# Design review: a three-helix minibinder against a cupin domain-containing protein

The target was a cupin domain-containing protein from *Faecalicoccus pleomorphus*; cupins are named for their barrel-shaped β fold. The binder was a 68-residue minibinder.

Target sequence: MEYIQKKEVAIDALPGRGLQRIVGKQSLFDSDQMTVGYALYSKEYGEMEPHSHAEETVIITHSEKGWIEWGDTRDNLSHRCELEEGMVFHIPKGEWHVFRYAEGGCVEIVFIYGQTDQVRPEDK

Starting binder sequence: SEKEKELAELMAQMTPEERQQLMQMMAKAMAIAKNLPEPPFTESEMLQLMIHLSRKILEEAEARKKKN

Computed backbone of the complex, before any changes:
Amino acid sequence: MEYIQKKEVAIDALPGRGLQRIVGKQSLFDSDQMTVGYALYSKEYGEMEPHSHAEETVIITHSEKGWIEWGDTRDNLSHRCELEEGMVFHIPKGEWHVFRYAEGGCVEIVFIYGQTDQVRPEDK
Amino acid sequence: SEKEKELAELMAQMTPEERQQLMQMMAKAMAIAKNLPEPPFTESEMLQLMIHLSRKILEEAEARKKKN
């Protein structure tokens, strides 16, 4: 068994978020079965663009004036839900979504994929 | 594009060492993307990250000067 405190894990800057990879390929704890980590959406990392990818489960660990938008296409995110700590979202493969926050806010999540392989956009 | 112009202006203010730091951080982000079940970054996302990291590098360099 291996363990770590979240605060001891370095944050990697990606477009629109800070990422802490805990479990997965070339992560702190290596796995070829699942991908698990934390993501912080805040002004420090810039604005996120809408995403569509493999099936994902998200647990909200912190929200300050945050919400999620989702829909069937990148350009039509017709659904919105305000975020509270402890909420759990199951995002089907290919469903478009993006995390947002108002000025001075942020969103932090645990993200969970049941795979480590990249899902290519061209295969949709 | 305006993002490309902004990046050029930021990089012009950087030392060769700071530019190398930027390139290393970009390479790390790209390597991370290969090991996530997500699509690769778009050109817009890559430019945005380069701008963001360049500003952060320059701000940290300025902060070190003020501590001396």

All structures and binding outcomes described here came from computation; none was measured in a laboratory.

The site combined several kinds of surface. The target offered acidic Asp12, Glu44 and Glu49, basic Arg17, Arg21 and Lys25, a greasy strip including Leu14, Pro15 and Leu19, and a mixed patch around His53, Tyr113 and Gln118. The binder met it with helix 2, helix 3 and the loop between them. In the starting model, binder Lys28 and Lys56 paired with target Asp12 and Glu44, and binder Glu38 paired with target Arg17. Binder Ile32, Leu36, Phe41 and Leu49 covered greasy target surface. This design was the first baseline.

## 1. Asn35 to Thr, Glu38 to Pro

Asn35, on binder helix 2, packed against target Lys25 and Gln26 and hydrogen-bonded to Gln26. Glu38, in the binder loop, formed a salt bridge with target Arg17, touched His53 and hydrogen-bonded to Tyr113; its backbone also bonded to Gln118.

Computed binding went down, and the baseline stood. The variant's pose was too uncertain to read new contacts. Proline cannot carry Glu38's negative charge, a likely part of the loss.

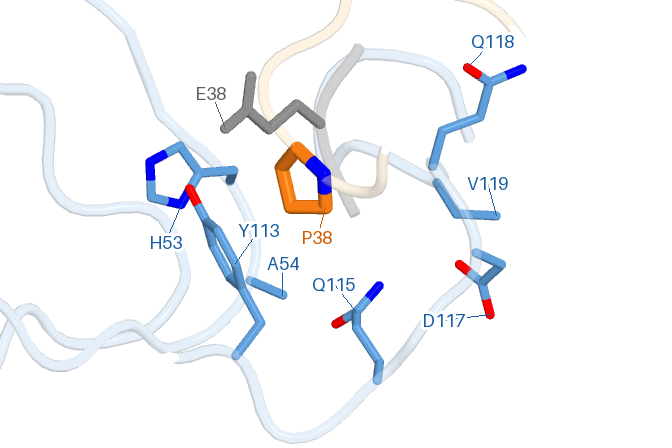
Binder Glu38 to Pro (old gray, new orange), with target residues including His53, Tyr113 and Gln118 in blue. The close-ups each come from a single predicted structure, whose polar contacts are dashed; only those that persist from model to model count as bonds in the text.

## 2. Leu36 to Ser, Glu38 to Tyr, Phe41 to Met

All three mutations fell in the binder loop. Leu36 packed on target Leu19, Glu38 held the contacts described above, and Phe41 covered target Leu14 and Pro15.

The variant was predicted to be deleterious, so the baseline was kept. Tyr38 still lay against target Arg17, His53 and Tyr113, but without the salt bridge. Ser36 made only slight contacts, and Met41 kept Pro15 but not Leu14. Losing charge at position 38 probably contributed, though the three effects could not be separated.

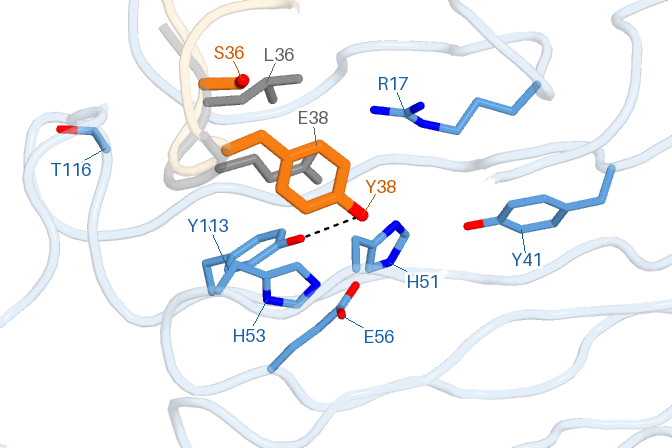
Binder Leu36 to Ser and Glu38 to Tyr, near target Arg17, His53, Tyr113 and Thr116.

## 3. Ala29 to Gly, Gln48 to Tyr

Ala29, on binder helix 2, lightly touched target Ala13 and Leu14. Gln48, on helix 3, used its side chain to hydrogen-bond to the backbone of target Glu47.

The predicted effect was negative, and the baseline did not change. Gly29 kept its faint contacts. Tyr48 only grazed target Gly46 and Glu47, so its extra size seemingly gave little in return for the lost hydrogen bond.

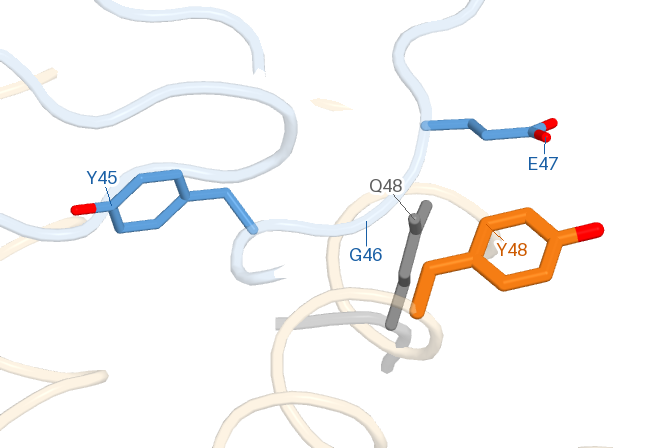
Binder Gln48 to Tyr, beside target Tyr45, Gly46 and Glu47.

## 4. Glu38 to Trp, Phe41 to Arg, Lys56 to Ala

Glu38 paired with target Arg17, Phe41 packed on target Leu14 and Pro15, and Lys56, on binder helix 3, formed a salt bridge with target Glu44.

Computed binding went down sharply; the baseline remained in place. No dependable pose emerged. The variant removed charged groups from two salt bridges and put a charge where an aromatic ring had met greasy surface, a plausible combined cause.

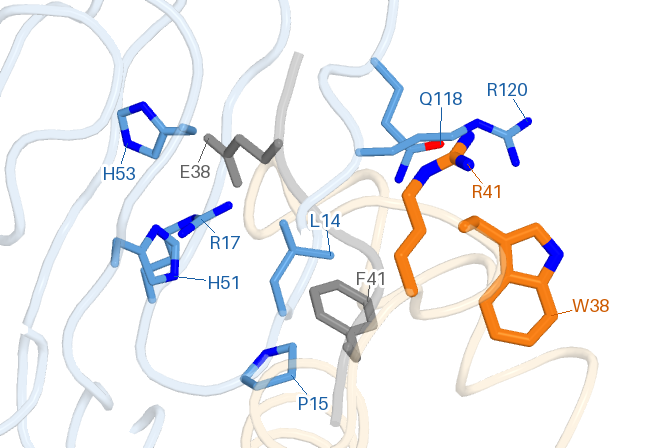
Binder Glu38 to Trp and Phe41 to Arg, laid onto the earlier design's pose, with target Leu14, Pro15 and Arg17 among the residues drawn.

## 5. Lys28 to Arg, Leu49 to Asn

Lys28, on binder helix 2, formed a salt bridge with target Asp12. Leu49, on helix 3, packed on target Ala13, Leu14 and Pro15.

This variant was computed to be favorable and became the new baseline. Arg28 kept the salt bridge, although it also sat near the like-charged target Arg21. Asn49 retained only its packing on Pro15. Binder Lys3 gained a salt bridge with target Glu49. The preserved charge pairing at position 28 fits the result, but the contacts did not show which mutation helped.

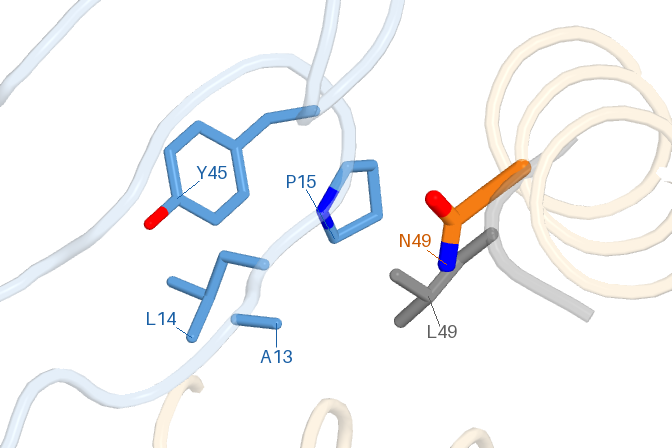
Binder Leu49 to Asn, facing target Ala13, Leu14, Pro15 and Tyr45.

## 6. Ile32 to Glu, His52 to Val

Ile32, on binder helix 2, packed on target Asp12, Leu14 and Arg21. His52, on helix 3, lay against target Tyr45 and Gly46, and its side chain hydrogen-bonded to the backbone of Glu44.

Computed binding went up, and both mutations were carried forward. Glu32 formed a salt bridge with target Arg21 despite lying near acidic Asp12. Val52 kept its packing on Tyr45 but lost the hydrogen bond. The new charge pairing was a likely advantage, though not an isolated one.

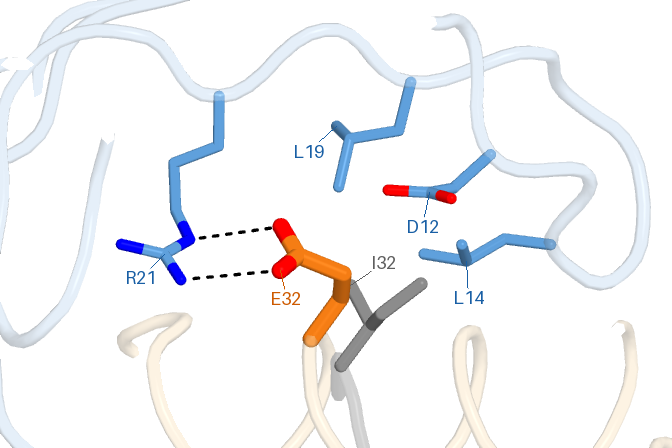
Binder Ile32 to Glu, among target Asp12, Leu14, Leu19 and Arg21.

## 7. Glu38 to Asn, Pro39 to Phe, Glu45 to Asp

Glu38 still bridged to target Arg17 and contacted His53 and Tyr113. Neighboring Pro39 packed on target His53. Glu45, on binder helix 3, packed on target Pro15 and Glu49, close to the latter's like charge.

The predicted effect was strongly negative, leaving the baseline as it was. Asn38 hydrogen-bonded to target Arg17 and Tyr113, Phe39 made only faint contacts with Gln118 and Arg120, and Asp45 kept Pro15 alone. Neutral Asn could not replace the salt bridge, which may explain part of the drop.

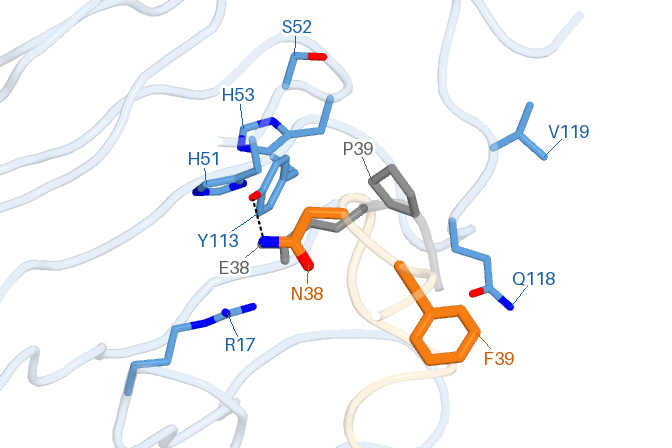
Binder Glu38 to Asn and Pro39 to Phe, near target Arg17, His53, Tyr113 and Gln118.

## 8. Glu9 to Ala, Asn35 to Arg, Leu53 to His

Glu9, on binder helix 1, had no lasting target contact. Asn35 packed on target Arg21 and Lys25, and Leu53, on helix 3, packed on target Ala13.

The variant was predicted to be highly deleterious and was not adopted. Arg35 hydrogen-bonded to target Gln26 but sat near like-charged Arg21. His53 still packed on Ala13 and bonded to its backbone. These contacts did not explain so large a fall.

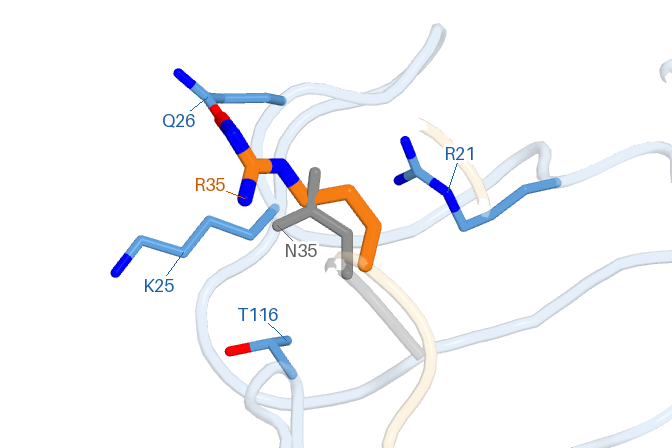
Binder Asn35 to Arg, with target Arg21, Lys25, Gln26 and Thr116.

## 9. Ala31 to Glu, Glu32 to Ile, Leu53 to His

Ala31, on binder helix 2, had no steady target contact. Glu32 was paired with target Arg21, and Leu53 packed on target Ala13.

Computed binding went down by a large margin, and the baseline held. Glu31 also found no steady partner. Ile32 regained packing on target Asp12, Leu14 and Arg21, while His53 only brushed Ala13. Loss of the charge pairing at position 32 was one plausible contributor.

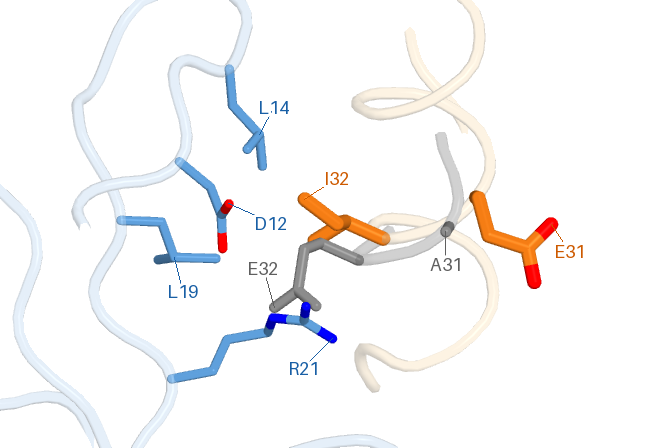
Binder Ala31 to Glu and Glu32 to Ile, near target Asp12, Leu14, Leu19 and Arg21.

## 10. Asn35 to Leu, Glu45 to Gln, Asn49 to Ala

Asn35 lay against target Arg21 and Lys25, while Glu45 touched target Pro15 and Glu49. Asn49 packed on Pro15, and its side chain hydrogen-bonded to the backbone of target Ala13.

This combination was computed to be strongly unfavorable; the baseline was retained. Leu35 packed on target Arg21 and Gln26, Gln45 kept only Glu49, and Ala49 kept only Pro15. Alanine's side chain cannot hydrogen-bond, so the lost link to Ala13 may have mattered.

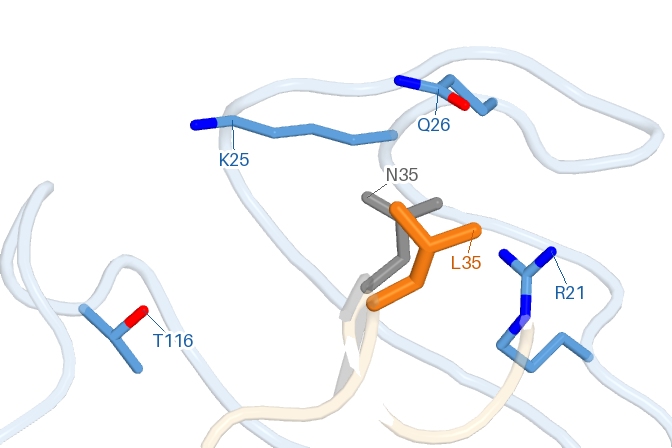
Binder Asn35 to Leu, with target Arg21, Lys25, Gln26 and Thr116.

## 11. Thr42 to Ser, Leu53 to His

Thr42, in the binder loop, lacked a steady target contact. Leu53 packed on target Ala13.

The predicted effect was heavily negative, with no change to the baseline. Ser42 lightly touched target Glu49, and His53 still packed on Ala13. Replacing greasy leucine with more polar histidine may have suited this spot poorly, but the surviving contact left much unexplained.

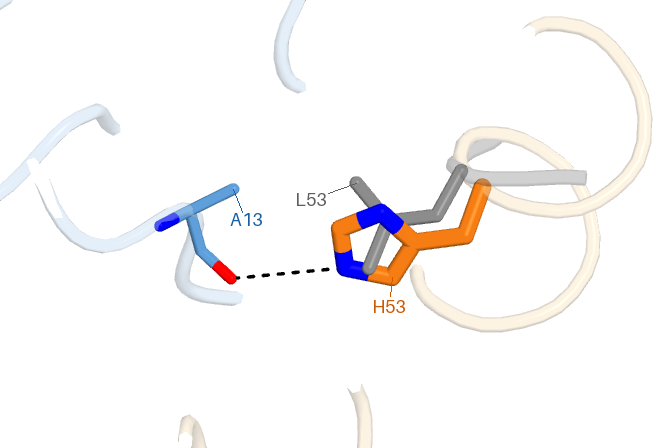
Binder Leu53 to His, beside target Ala13.

## 12. Arg28 to Lys, Leu36 to Trp, Pro40 to Tyr

Arg28 formed a salt bridge with target Asp12. In the binder loop, Leu36 packed on target Leu19, Arg21 and Phe111, and Pro40 on target Gln118.

Computed binding went down greatly, so the baseline survived unchanged. The model gave no trustworthy pose. Lysine keeps the positive charge, so the added bulk of Trp36 and Tyr40 was a more likely source of trouble.

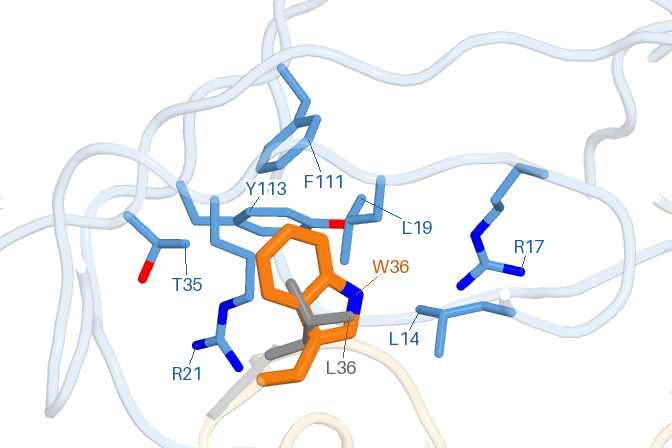
Binder Leu36 to Trp, among target Leu14, Leu19, Arg21 and Phe111.

## 13. Ala31 to Glu, Ala33 to Gly, Asn35 to Arg

All three mutations were on binder helix 2. Ala31 had no steady target contact, Ala33 lightly touched target Gln118, and Asn35 packed on target Arg21 and Lys25.

The variant was predicted to be beneficial and replaced the baseline. Gly33's backbone hydrogen-bonded to target Gln118. Arg35 packed on target Arg21, Lys25 and Gln26 and bonded to Gln26, despite its like charge near Arg21. Glu31 still had no steady contact. Arginine's greater reach probably helped, but the separate contributions were unresolved.

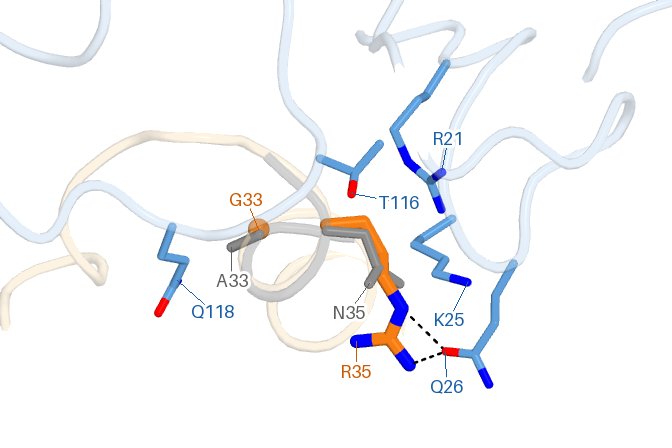
Binder Ala33 to Gly and Asn35 to Arg, near target Arg21, Lys25, Gln26 and Gln118.

## 14. Arg35 to Asn, Pro37 to Trp, Pro39 to Tyr

Arg35 held the contacts just described. Pro37, in the binder loop, packed on target Thr35, Tyr113, Gln115 and Thr116 and shared a backbone hydrogen bond with Ala54. Pro39 packed on target His53.

The result was computed to be very unfavorable, and the baseline stayed. No reliable pose was available. Two large aromatic rings in place of compact prolines may have been difficult to accommodate.

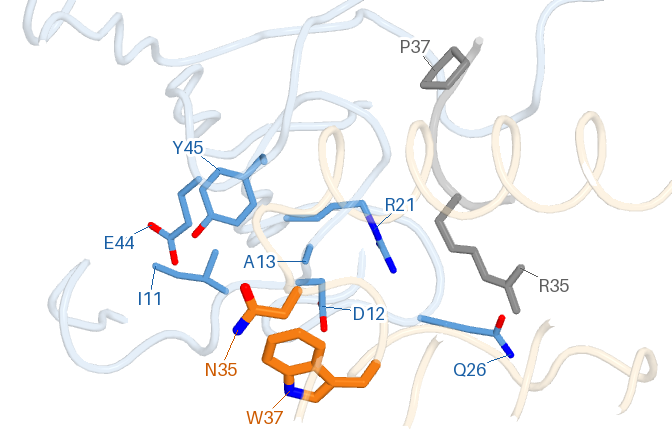
Binder Arg35 to Asn and Pro37 to Trp, laid onto the earlier design's pose, with target Asp12, Arg21, Gln26 and Tyr45 among the residues drawn.

## 15. Glu32 to Ile, Val52 to Met

Glu32 formed a salt bridge with target Arg21, and Val52 packed on target Tyr45.

Computed binding went down, and neither mutation was kept. Ile32 packed on target Asp12 and Leu14, while Met52 shifted to Glu44 and Gly46. The missing charge pairing with Arg21 was a likely cost.

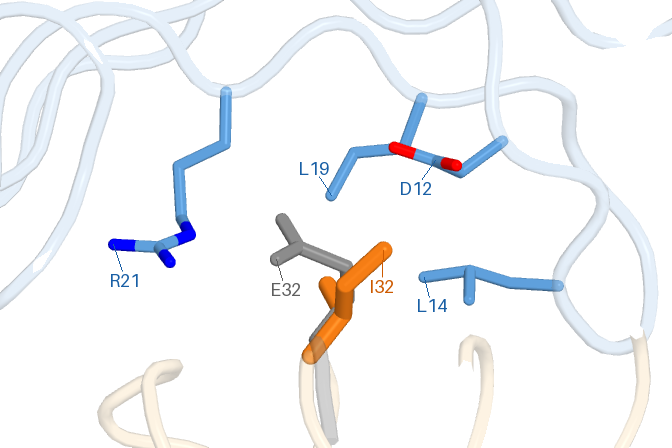
Binder Glu32 to Ile, with target Asp12, Leu14, Leu19 and Arg21.

## 16. Glu32 to Ile, Arg35 to Asn

Glu32 again supplied the salt bridge to target Arg21. Arg35 packed on target Arg21, Lys25 and Gln26 and hydrogen-bonded to Gln26.

This variant was predicted to be deleterious, so the baseline persisted. Ile32 packed on target Asp12, Leu14 and Arg21. Asn35 kept Lys25 and the Gln26 hydrogen bond, but not Arg21. Once more, uncharged Ile32 could not replace the salt bridge.

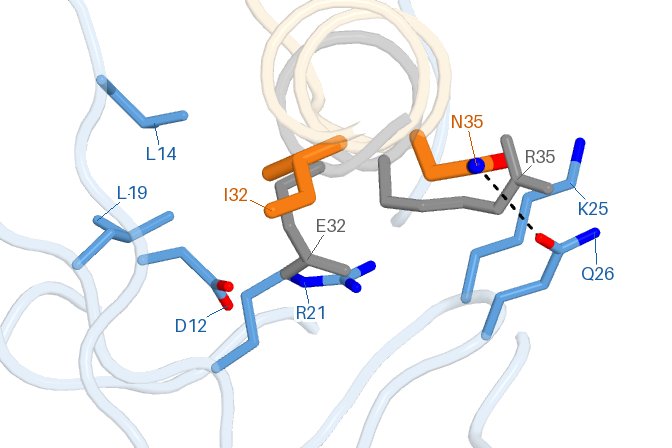
Binder Glu32 to Ile and Arg35 to Asn, near target Asp12, Arg21, Lys25 and Gln26.

## 17. Glu32 to Asn, Glu45 to Ala

Glu32 paired with target Arg21; Glu45 packed on target Pro15 and Glu49.

The predicted effect was severely negative, and the baseline was left intact. The pose was too unsure to assign contacts. Asn32 is polar but neutral, so it could not have kept the salt bridge.

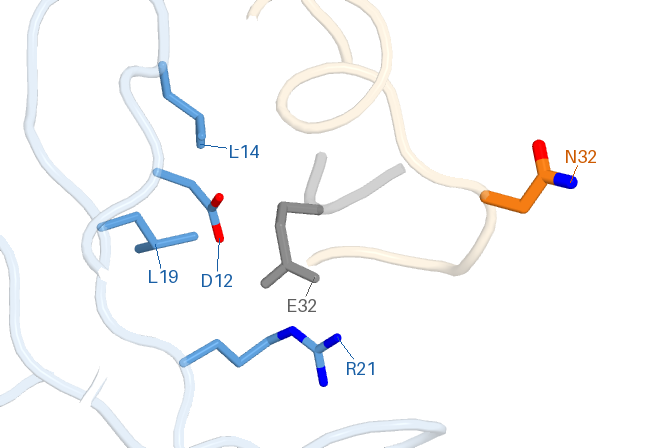
Binder Glu32 to Asn, laid onto the earlier design's pose, with target Asp12, Leu14, Leu19 and Arg21.

## 18. Pro37 to Met, Phe41 to Trp

Pro37 packed on target Thr35, Tyr113, Gln115 and Thr116, with a backbone hydrogen bond to Ala54. Phe41 covered target Leu14 and Pro15.

Computed binding went down steeply, and the baseline was not replaced. Met37 touched target Ala54 and Gln118 but lost Thr35 and the backbone bond. Trp41 kept both of Phe41's contacts. The larger side chains may have disturbed the loop, since binder Glu38 also lost its packing on Tyr113.

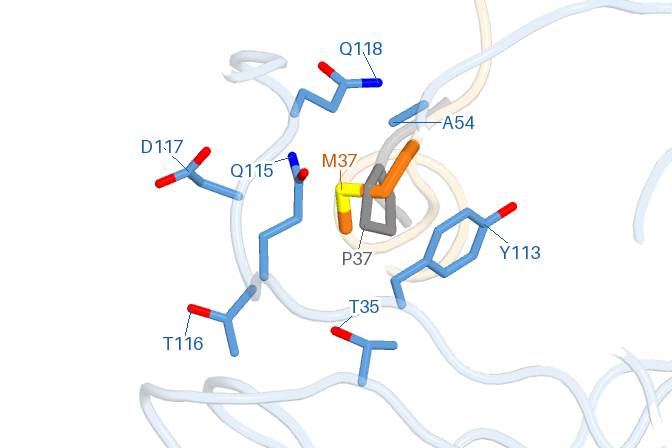
Binder Pro37 to Met, among target Thr35, Ala54, Tyr113 and Gln118.

## The final design

The best design was the variant from trial 13, with computed binding far above the start. It combined Lys28 to Arg, Ala31 to Glu, Ile32 to Glu, Ala33 to Gly, Asn35 to Arg, Leu49 to Asn and His52 to Val.

Final binder sequence: SEKEKELAELMAQMTPEERQQLMQMMARAMEEGKRLPEPPFTESEMLQNMIVLSRKILEEAEARKKKN

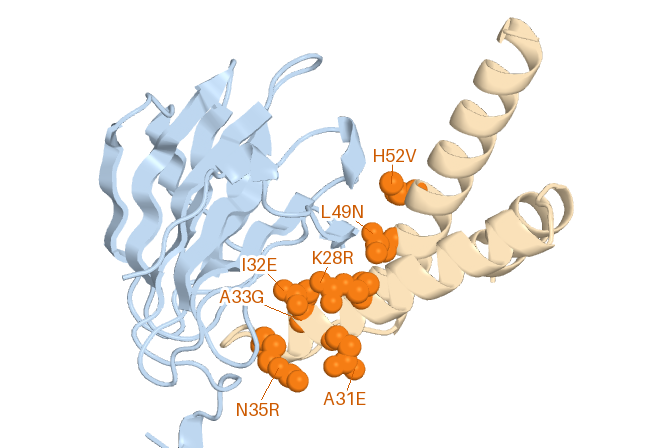
The whole final complex, with the target pale blue, the binder pale orange and the side chains changed from the start shown as orange spheres.

## What this target wanted from a binder

The predictions favored matching charge to charge. At position 28, a positive side chain suited target Asp12. At position 32, glutamate suited Arg21: it arrived in a favorable variant, and every variant replacing it was unfavorable. At position 38, glutamate answered Arg17; Pro, Tyr, Trp and Asn all appeared in losing variants. Lys56, facing Glu44, was also worth keeping. None of these effects was isolated from accompanying mutations.

In the loop, the predictions favored leucine at 36, phenylalanine at 41 and compact prolines at 37, 39 and 40. Bulky replacements at the prolines were best avoided, again with the caveat of combined mutations.

On helix 3, leucine at 53 was favored over histidine, which recurred in large predicted losses. Asparagine at 49 and valine at 52 came in with gains, while Ala49 and Met52 appeared in losses. Glu45 was best left alone, although its nearness to Glu49 made the reason unclear.

Position 35 called for the most caution. Arginine, reaching Gln26, belonged to the best design but also to a variant that fell sharply alongside His53. Its value may have depended on its partners, and testing it alone would be a useful next step.